How does a small helical protein hold on to a surface that is both oily and charged? This site, on a bacterial polymerase beta nucleotidyltransferase domain-containing protein, is mostly helical, with aromatic rings lying beside lysine, arginine and polar side chains. A binder has to cover the rings while leaving their neighbours either water or a suitable partner.

The target sequence: MAQTKKLISVEEIKDRLEPVFQDEGLQLVLLFGSVVSGGPHRHSDIDIAFLFDTTVDILSLTNRVIRLLHVDNIDVIDLSHASPLLKFSIVNKSKCLYEREDGIFNTFYSLAFRMYIDTKKLRDARALAIKHFLRERGLG

The starting minibinder, our first baseline: SELAEVRALLAALHAIYRALSREQDRLLAIPGEEVKPERNRAFSAVRHAISEVVEKFERAEELEEELQ

Computed backbone of the complex, before any changes:
Amino acid sequence: MAQTKKLISVEEIKDRLEPVFQDEGLQLVLLFGSVVSGGPHRHSDIDIAFLFDTTVDILSLTNRVIRLLHVDNIDVIDLSHASPLLKFSIVNKSKCLYEREDGIFNTFYSLAFRMYIDTKKLRDARALAIKHFLRERGLG
Amino acid sequence: SELAEVRALLAALHAIYRALSREQDRLLAIPGEEVKPERNRAFSAVRHAISEVVEKFERAEELEEELQ
């Protein structure tokens, strides 16, 4: 029987991250990416997003998560600094591992979705402007 | 034209987005711990609907880009 954990379950991830759930200011922990979608696991299989209501040192948090999960391929995202598009992309394809209080995930999801809708016109205008800029310089 | 049809679809899907967002707002405004499980189930159903519409919207956006 192979001894190393090649496949770590969502439940085991949640259990191992319990010490982080006690952190001051932590509101939400979301698991996303290939580990949730069930796709082939080859490299960076574990993507975790954190929402704090205080300033967080993302590098320090990442190191703690790596130590707790004992895995090589992990990405940690600070949700508070993610773009509206990234916020919605994450919440829409995630499993909630932790919320400080019931309703935090639903509230964050609703806000992310509303911002996603409301920024569509701006995103389209930005994409067009970038396209024009590159074309004018022979790059696009 | 095919491009015009895709753009009409995108507009219709965006209107559905607004309706689903309004439903989320309504559910979040319901007070009381007694109704929390029912509210959470309803919110989950709305999130499922949003995911389905987003898939259609993103596919339509890809087609619009190809046609431009």

Every structure and binding effect described here is a computed prediction, not a measurement. The binder has 68 residues and meets the site with two helices. Positions up to 68 below always belong to the binder, and higher numbers to the target.

## Round 1: I50->T

I50, on the binder's second helix, rests against the target's F88, Y109 and F113. What happens with a smaller, more polar threonine among those rings?

The substitution is predicted to improve binding greatly, and it enters the baseline. T50 keeps Y109 and F113 but releases F88, while the binder's Y17 gains a hydrogen bond to Y116 and V54 meets that same ring. The smaller side chain may let the helices settle more comfortably.

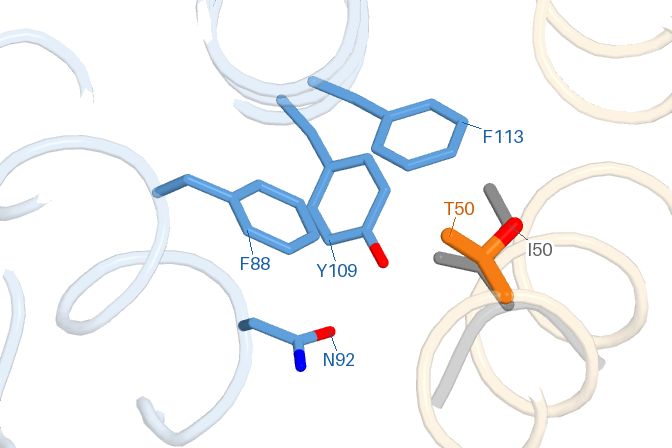
I50->T among target F88, N92, Y109 and F113, with the old side chain gray, the new one orange and target residues blue. Only one of the repeated predictions is pictured each time, with dashes for its possible hydrogen bonds; the discussion ignores those that don't recur across predictions.

## Round 2: R18->E

In this baseline, R18 on the first helix has no lasting partner on the target. Does reversing its charge matter?

It is expected to help, and E18 is carried forward. The glutamate forms salt bridges with R114 and K121, and R114 trades its bridge to D25 for a hydrogen bond to S21. An acid plausibly suits these basic neighbours, though the benefit could equally come from removing the arginine.

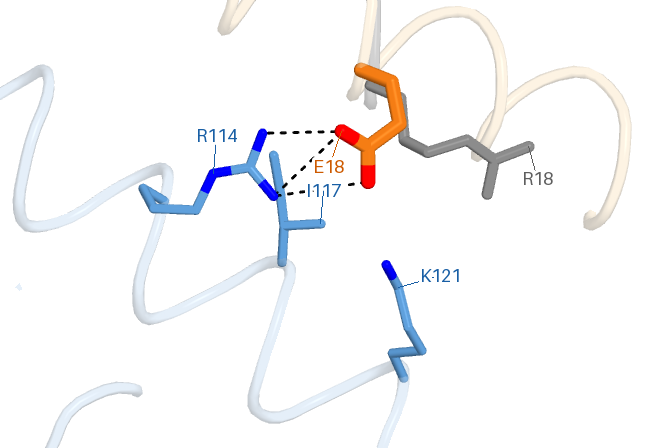
R18->E with target R114, I117 and K121.

## Round 3: T50->I and V54->A

T50 touches Y109 and F113, while V54, a turn along, touches F88 and Y116. What if the first grows and the second shrinks?

The result is a poorer predicted binder, so the baseline stands. I50 reaches F88 again, A54 loses Y116, and the binder's F43 leaves Y109. Shifting the bulk may disturb the fit against the rings, but this pair alone cannot apportion the cost.

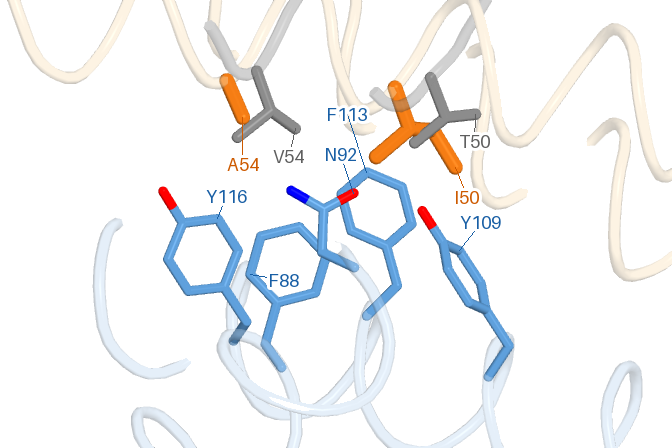
T50->I and V54->A with target F88, N92, Y109, F113 and Y116.

## Round 4: E18->D and S21->Y

E18 pairs with R114 and K121, and nearby S21 touches F113 and hydrogen-bonds to R114. How does a shorter acid fare alongside a large ring?

Predicted binding is about the same, and neither is kept. D18 retains the salt bridges, while Y21 lies against F113 and R114 without serine's hydrogen bond. The substitutions may each be tolerated, or their effects may cancel.

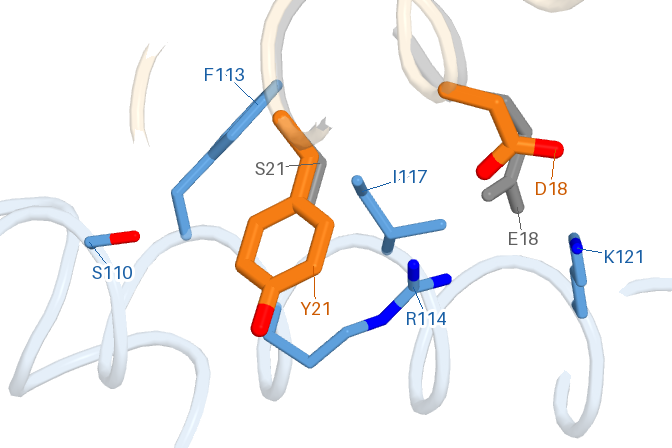
E18->D and S21->Y with target S110, F113, R114, I117 and K121.

## Round 5: D25->E

D25, on the first helix, hydrogen-bonds to S110. What does an extra carbon of reach do?

It is expected neither to help nor to hurt, so D25 stays. E25 forms a salt bridge with R114 in place of the bond to S110, probably a roughly even exchange.

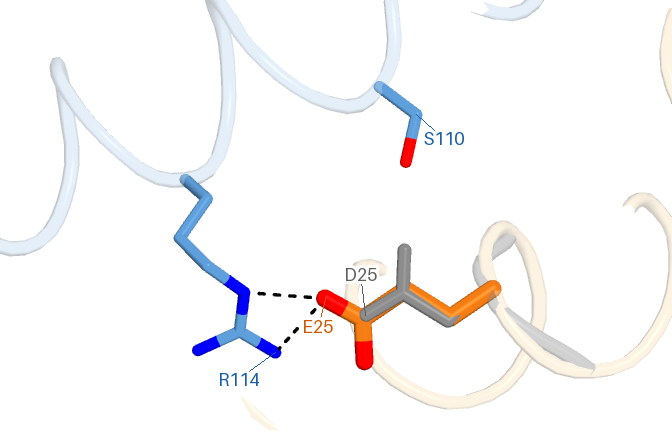
D25->E with target S110 and R114.

## Round 6: T50->I

T50 still sits against Y109 and F113. What if isoleucine returns on its own, with V54 intact?

This variant is expected to be a weaker binder and is set aside. I50 regains F88, but Y109 loses its contact with F43 and its backbone hydrogen bond with R47, which bonds to N106 instead. In keeping with the first round, isoleucine seems to buy local contact at the expense of the surrounding fit.

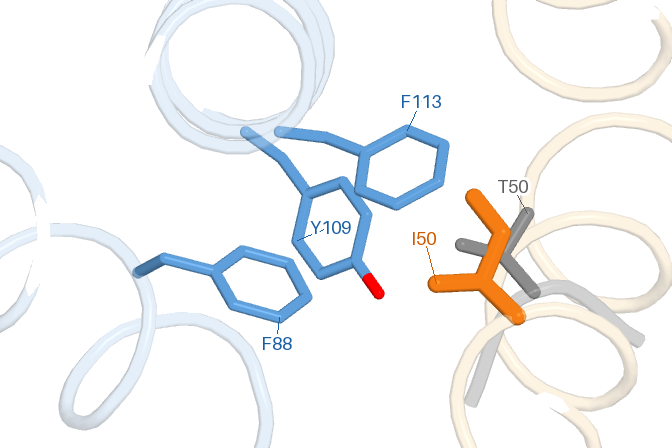
T50->I with target F88, Y109 and F113.

## Round 7: Y17->M and D25->G

On the first helix, Y17 covers F113, Y116 and I117 and hydrogen-bonds to Y116, while D25 bonds to S110. What follows when the ring becomes a flexible chain and the acid disappears?

Together they are predicted to improve binding, and both join the baseline. M17 keeps F113 and I117, G25 only grazes S110, and V54 now reaches F113 too. Methionine may adapt better to this hydrophobic patch, although neither substitution can be credited separately.

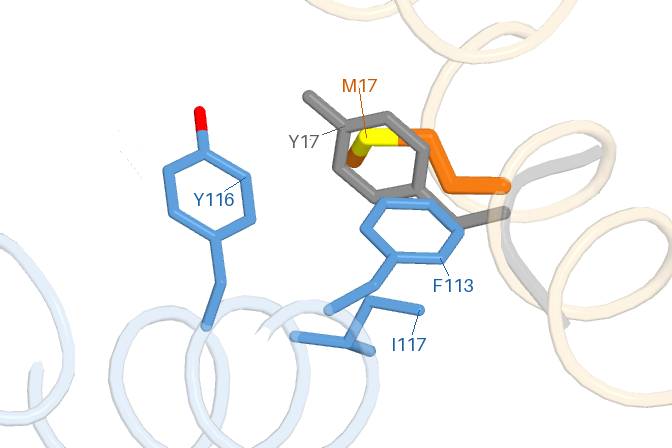
Y17->M with target F113, Y116 and I117.

## Round 8: G25->R

G25 has little contact with S110. Does a long, positive side chain here change anything?

The variant is an equivalent predicted binder, and glycine remains. R25 comes close to the similarly charged R114, while elsewhere H14 gains a hydrogen bond to D124. Water may screen the repulsion.

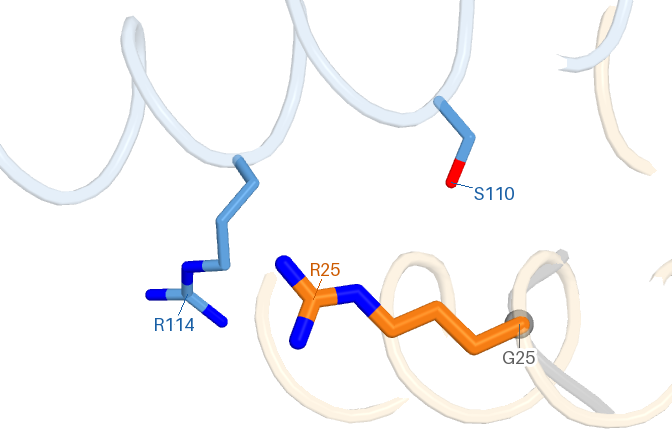
G25->R with target S110 and R114.

## Round 9: F43->W

F43, on the second helix, leans on N106 and Y109. How does the site receive a larger ring system?

No real change in binding is predicted, and F43 stays. W43 keeps N106 but loses Y109, while the target's D102 exchanges a hydrogen bond with N40 for a salt bridge with R39. Gains and losses appear to balance.

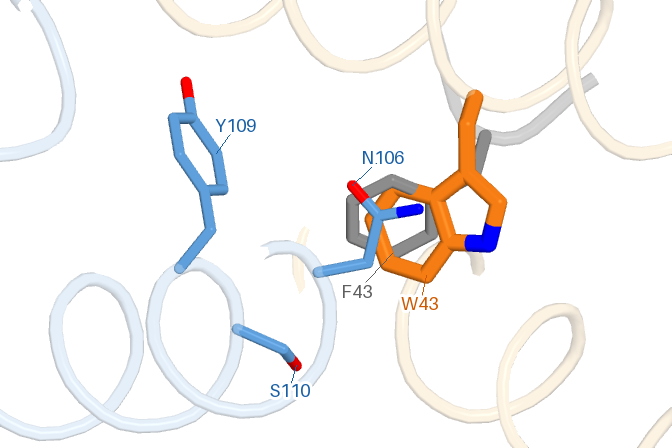
F43->W with target N106, Y109 and S110.

## Round 10: F57->Y

Farther along that helix, F57 lies against K120. What does adding a hydroxyl do?

Expected binding holds level, as does the baseline. Y57 meets K120 just as phenylalanine does, and the hydroxyl finds no hydrogen bond with the target, suggesting that the shared ring provides the contact.

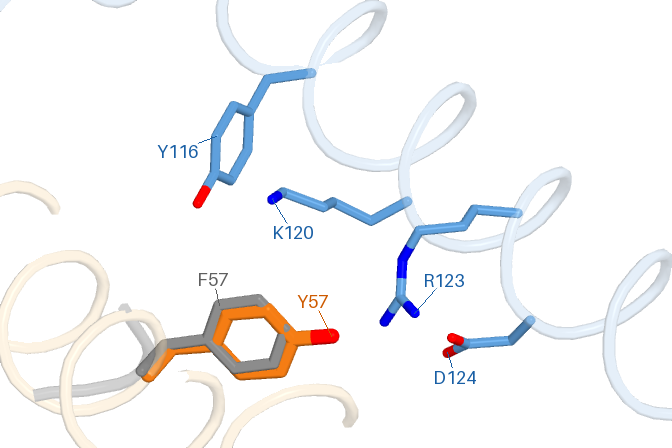
F57->Y with target Y116, K120, R123 and D124.

## Round 11: E18->K

E18 holds salt bridges to R114 and K121. What happens if it turns positive?

Lysine is expected to make little difference and is not adopted. K18 merely brushes I117, the bridges vanish, and S21 loses its bond to R114. The contacts do not explain this result. It cautions against crediting round 2 to salt bridges alone, though the baseline has changed since then.

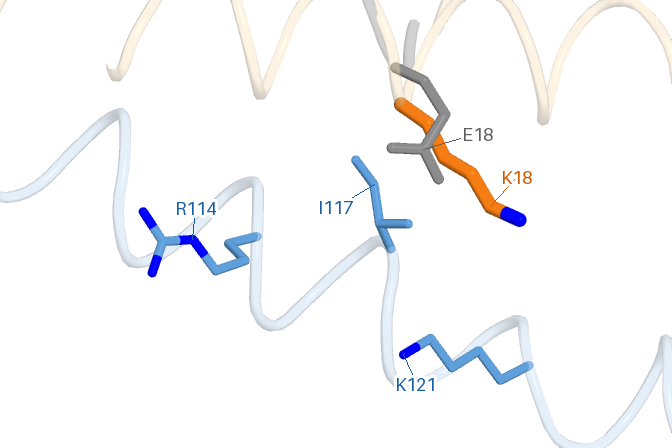
E18->K with target R114, I117 and K121.

## Round 12: E61->D

E61, late in the second helix, lies along K120 and pairs with its charge. Does the acid's length matter?

The shorter version is a comparable predicted binder, so E61 remains. D61 bridges to K120 and R123, and the binder's E58 also pairs with K120. Added salt bridges may earn little where water competes for the charges.

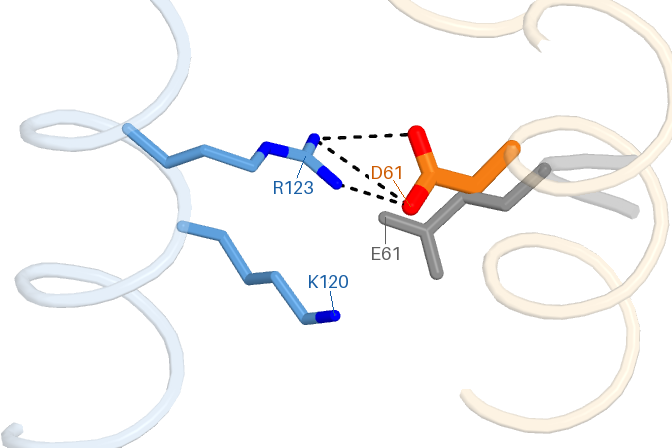
E61->D with target K120 and R123.

## Round 13: S44->E

S44, on the second helix, makes no consistent contact with the target. Would a negative charge there be felt?

Predicted binding is essentially unmoved, and serine stays. E44 finds no partner either, presumably because this position lies outside the interface.

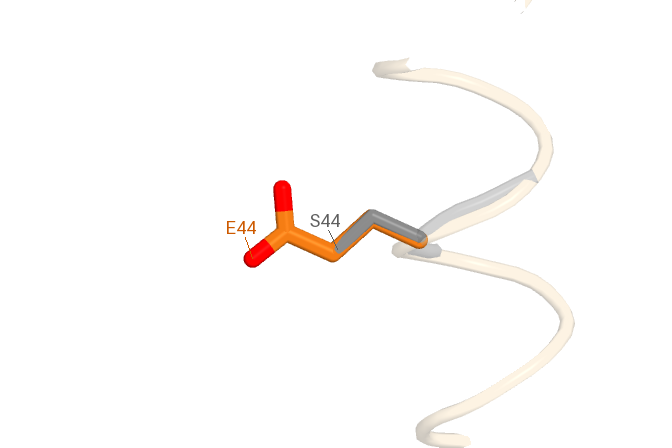
S44->E, with no target residue near enough to be drawn.

## Round 14: Q24->V and F43->Y

Q24 on the first helix touches Y109, and F43 on the second touches N106 and Y109. What if the amide becomes a short hydrophobic branch and the ring gains a hydroxyl?

The pair is expected to hurt badly and is dropped. V24 contacts S110 instead, Y43 keeps only N106, and the hydrogen bonds linking R47 to Y109 and N40 to D102 disappear. A loosened hold around Y109 is a likely cause, with either substitution possibly contributing.

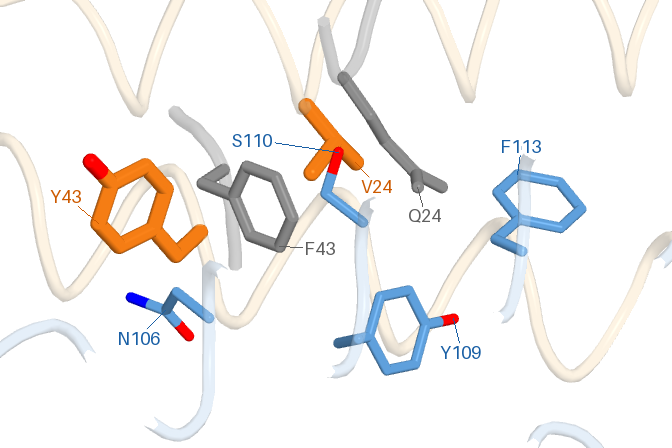
Q24->V and F43->Y with target N106, Y109, S110 and F113.

## Round 15: M17->H

M17 nestles against F113 and I117. How does histidine do in its place?

It is predicted to impair binding severely, so methionine stays. The variant cannot be placed reliably on the target, leaving no new contacts to interpret. Since tyrosine and methionine can each occupy this spot, histidine's small, polar ring may offer too little hydrophobic surface.

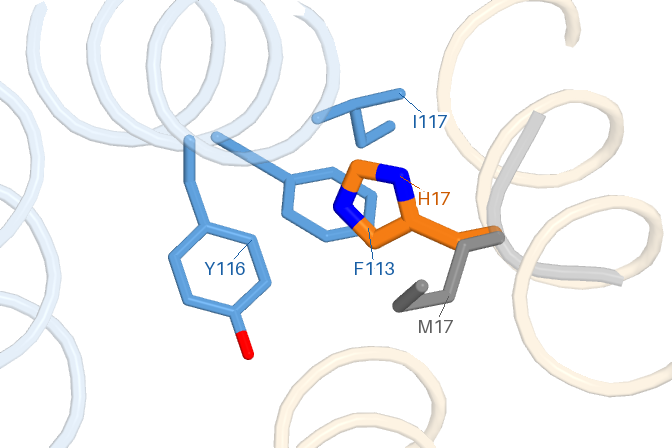
M17->H, laid onto the baseline's pose, with target F113, Y116 and I117.

## Round 16: Q24->E and F43->Y

Again Q24 touches Y109, and F43 touches N106 and Y109. What if tyrosine now comes with glutamate, which preserves glutamine's shape?

This is expected to be a weaker binder, and the baseline holds. E24 stays on Y109, but Y43 leaves it, and the same R47 and N40 hydrogen bonds are lost. The shared tyrosine is a suspect, though never tested alone. The milder loss than in round 14 suggests that glutamate is more acceptable than valine at 24.

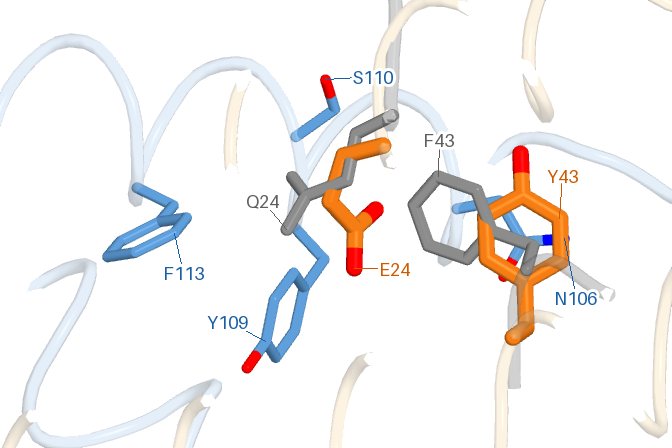
Q24->E and F43->Y with target N106, Y109, S110 and F113.

## Round 17: H14->F

H14, on the first helix, rests on K121. What does a more hydrophobic ring bring?

It is predicted neither to improve nor to impair binding, and H14 stays. F14 keeps K121 and adds I117, while M17 reaches Y116. Extra contact at this edge apparently counts for little.

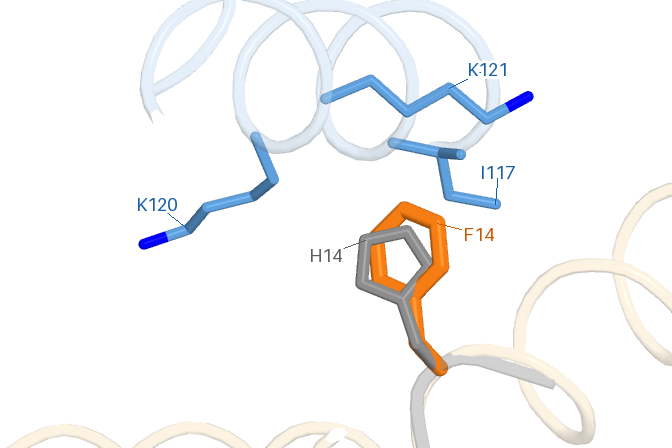
H14->F with target I117, K120 and K121.

## What the target asks for

The best design is the baseline from round 7, carrying Y17->M, R18->E, D25->G and I50->T. It is a far better predicted binder than the start.

Its sequence: SELAEVRALLAALHAIMEALSREQGRLLAIPGEEVKPERNRAFSAVRHATSEVVEKFERAEELEEELQ

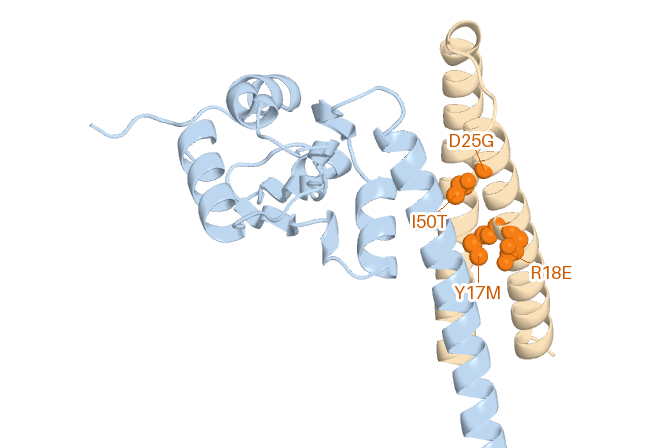
The final complex, with the target pale blue, the binder pale orange and side chains that differ from the start as orange spheres.

The predictions favor a comfortable fit over the target's F88, Y109, F113, Y116 and I117. The clearest preference is for small, polar threonine over isoleucine at binder position 50. Around it, the best design places a flexible hydrophobic methionine at 17 and valine at 54, while Q24, F43 and R47 gather about Y109. Tryptophan is also tolerated at 43.

The charged border looks more permissive. Glutamate is favored over arginine at 18, yet lysine does about as well as glutamate, and single substitutions at 14, 25, 44, 57 and 61 leave predicted binding much the same. The choices to avoid are isoleucine at 50, histidine at 17, and tyrosine at 43 combined with valine or glutamate at 24.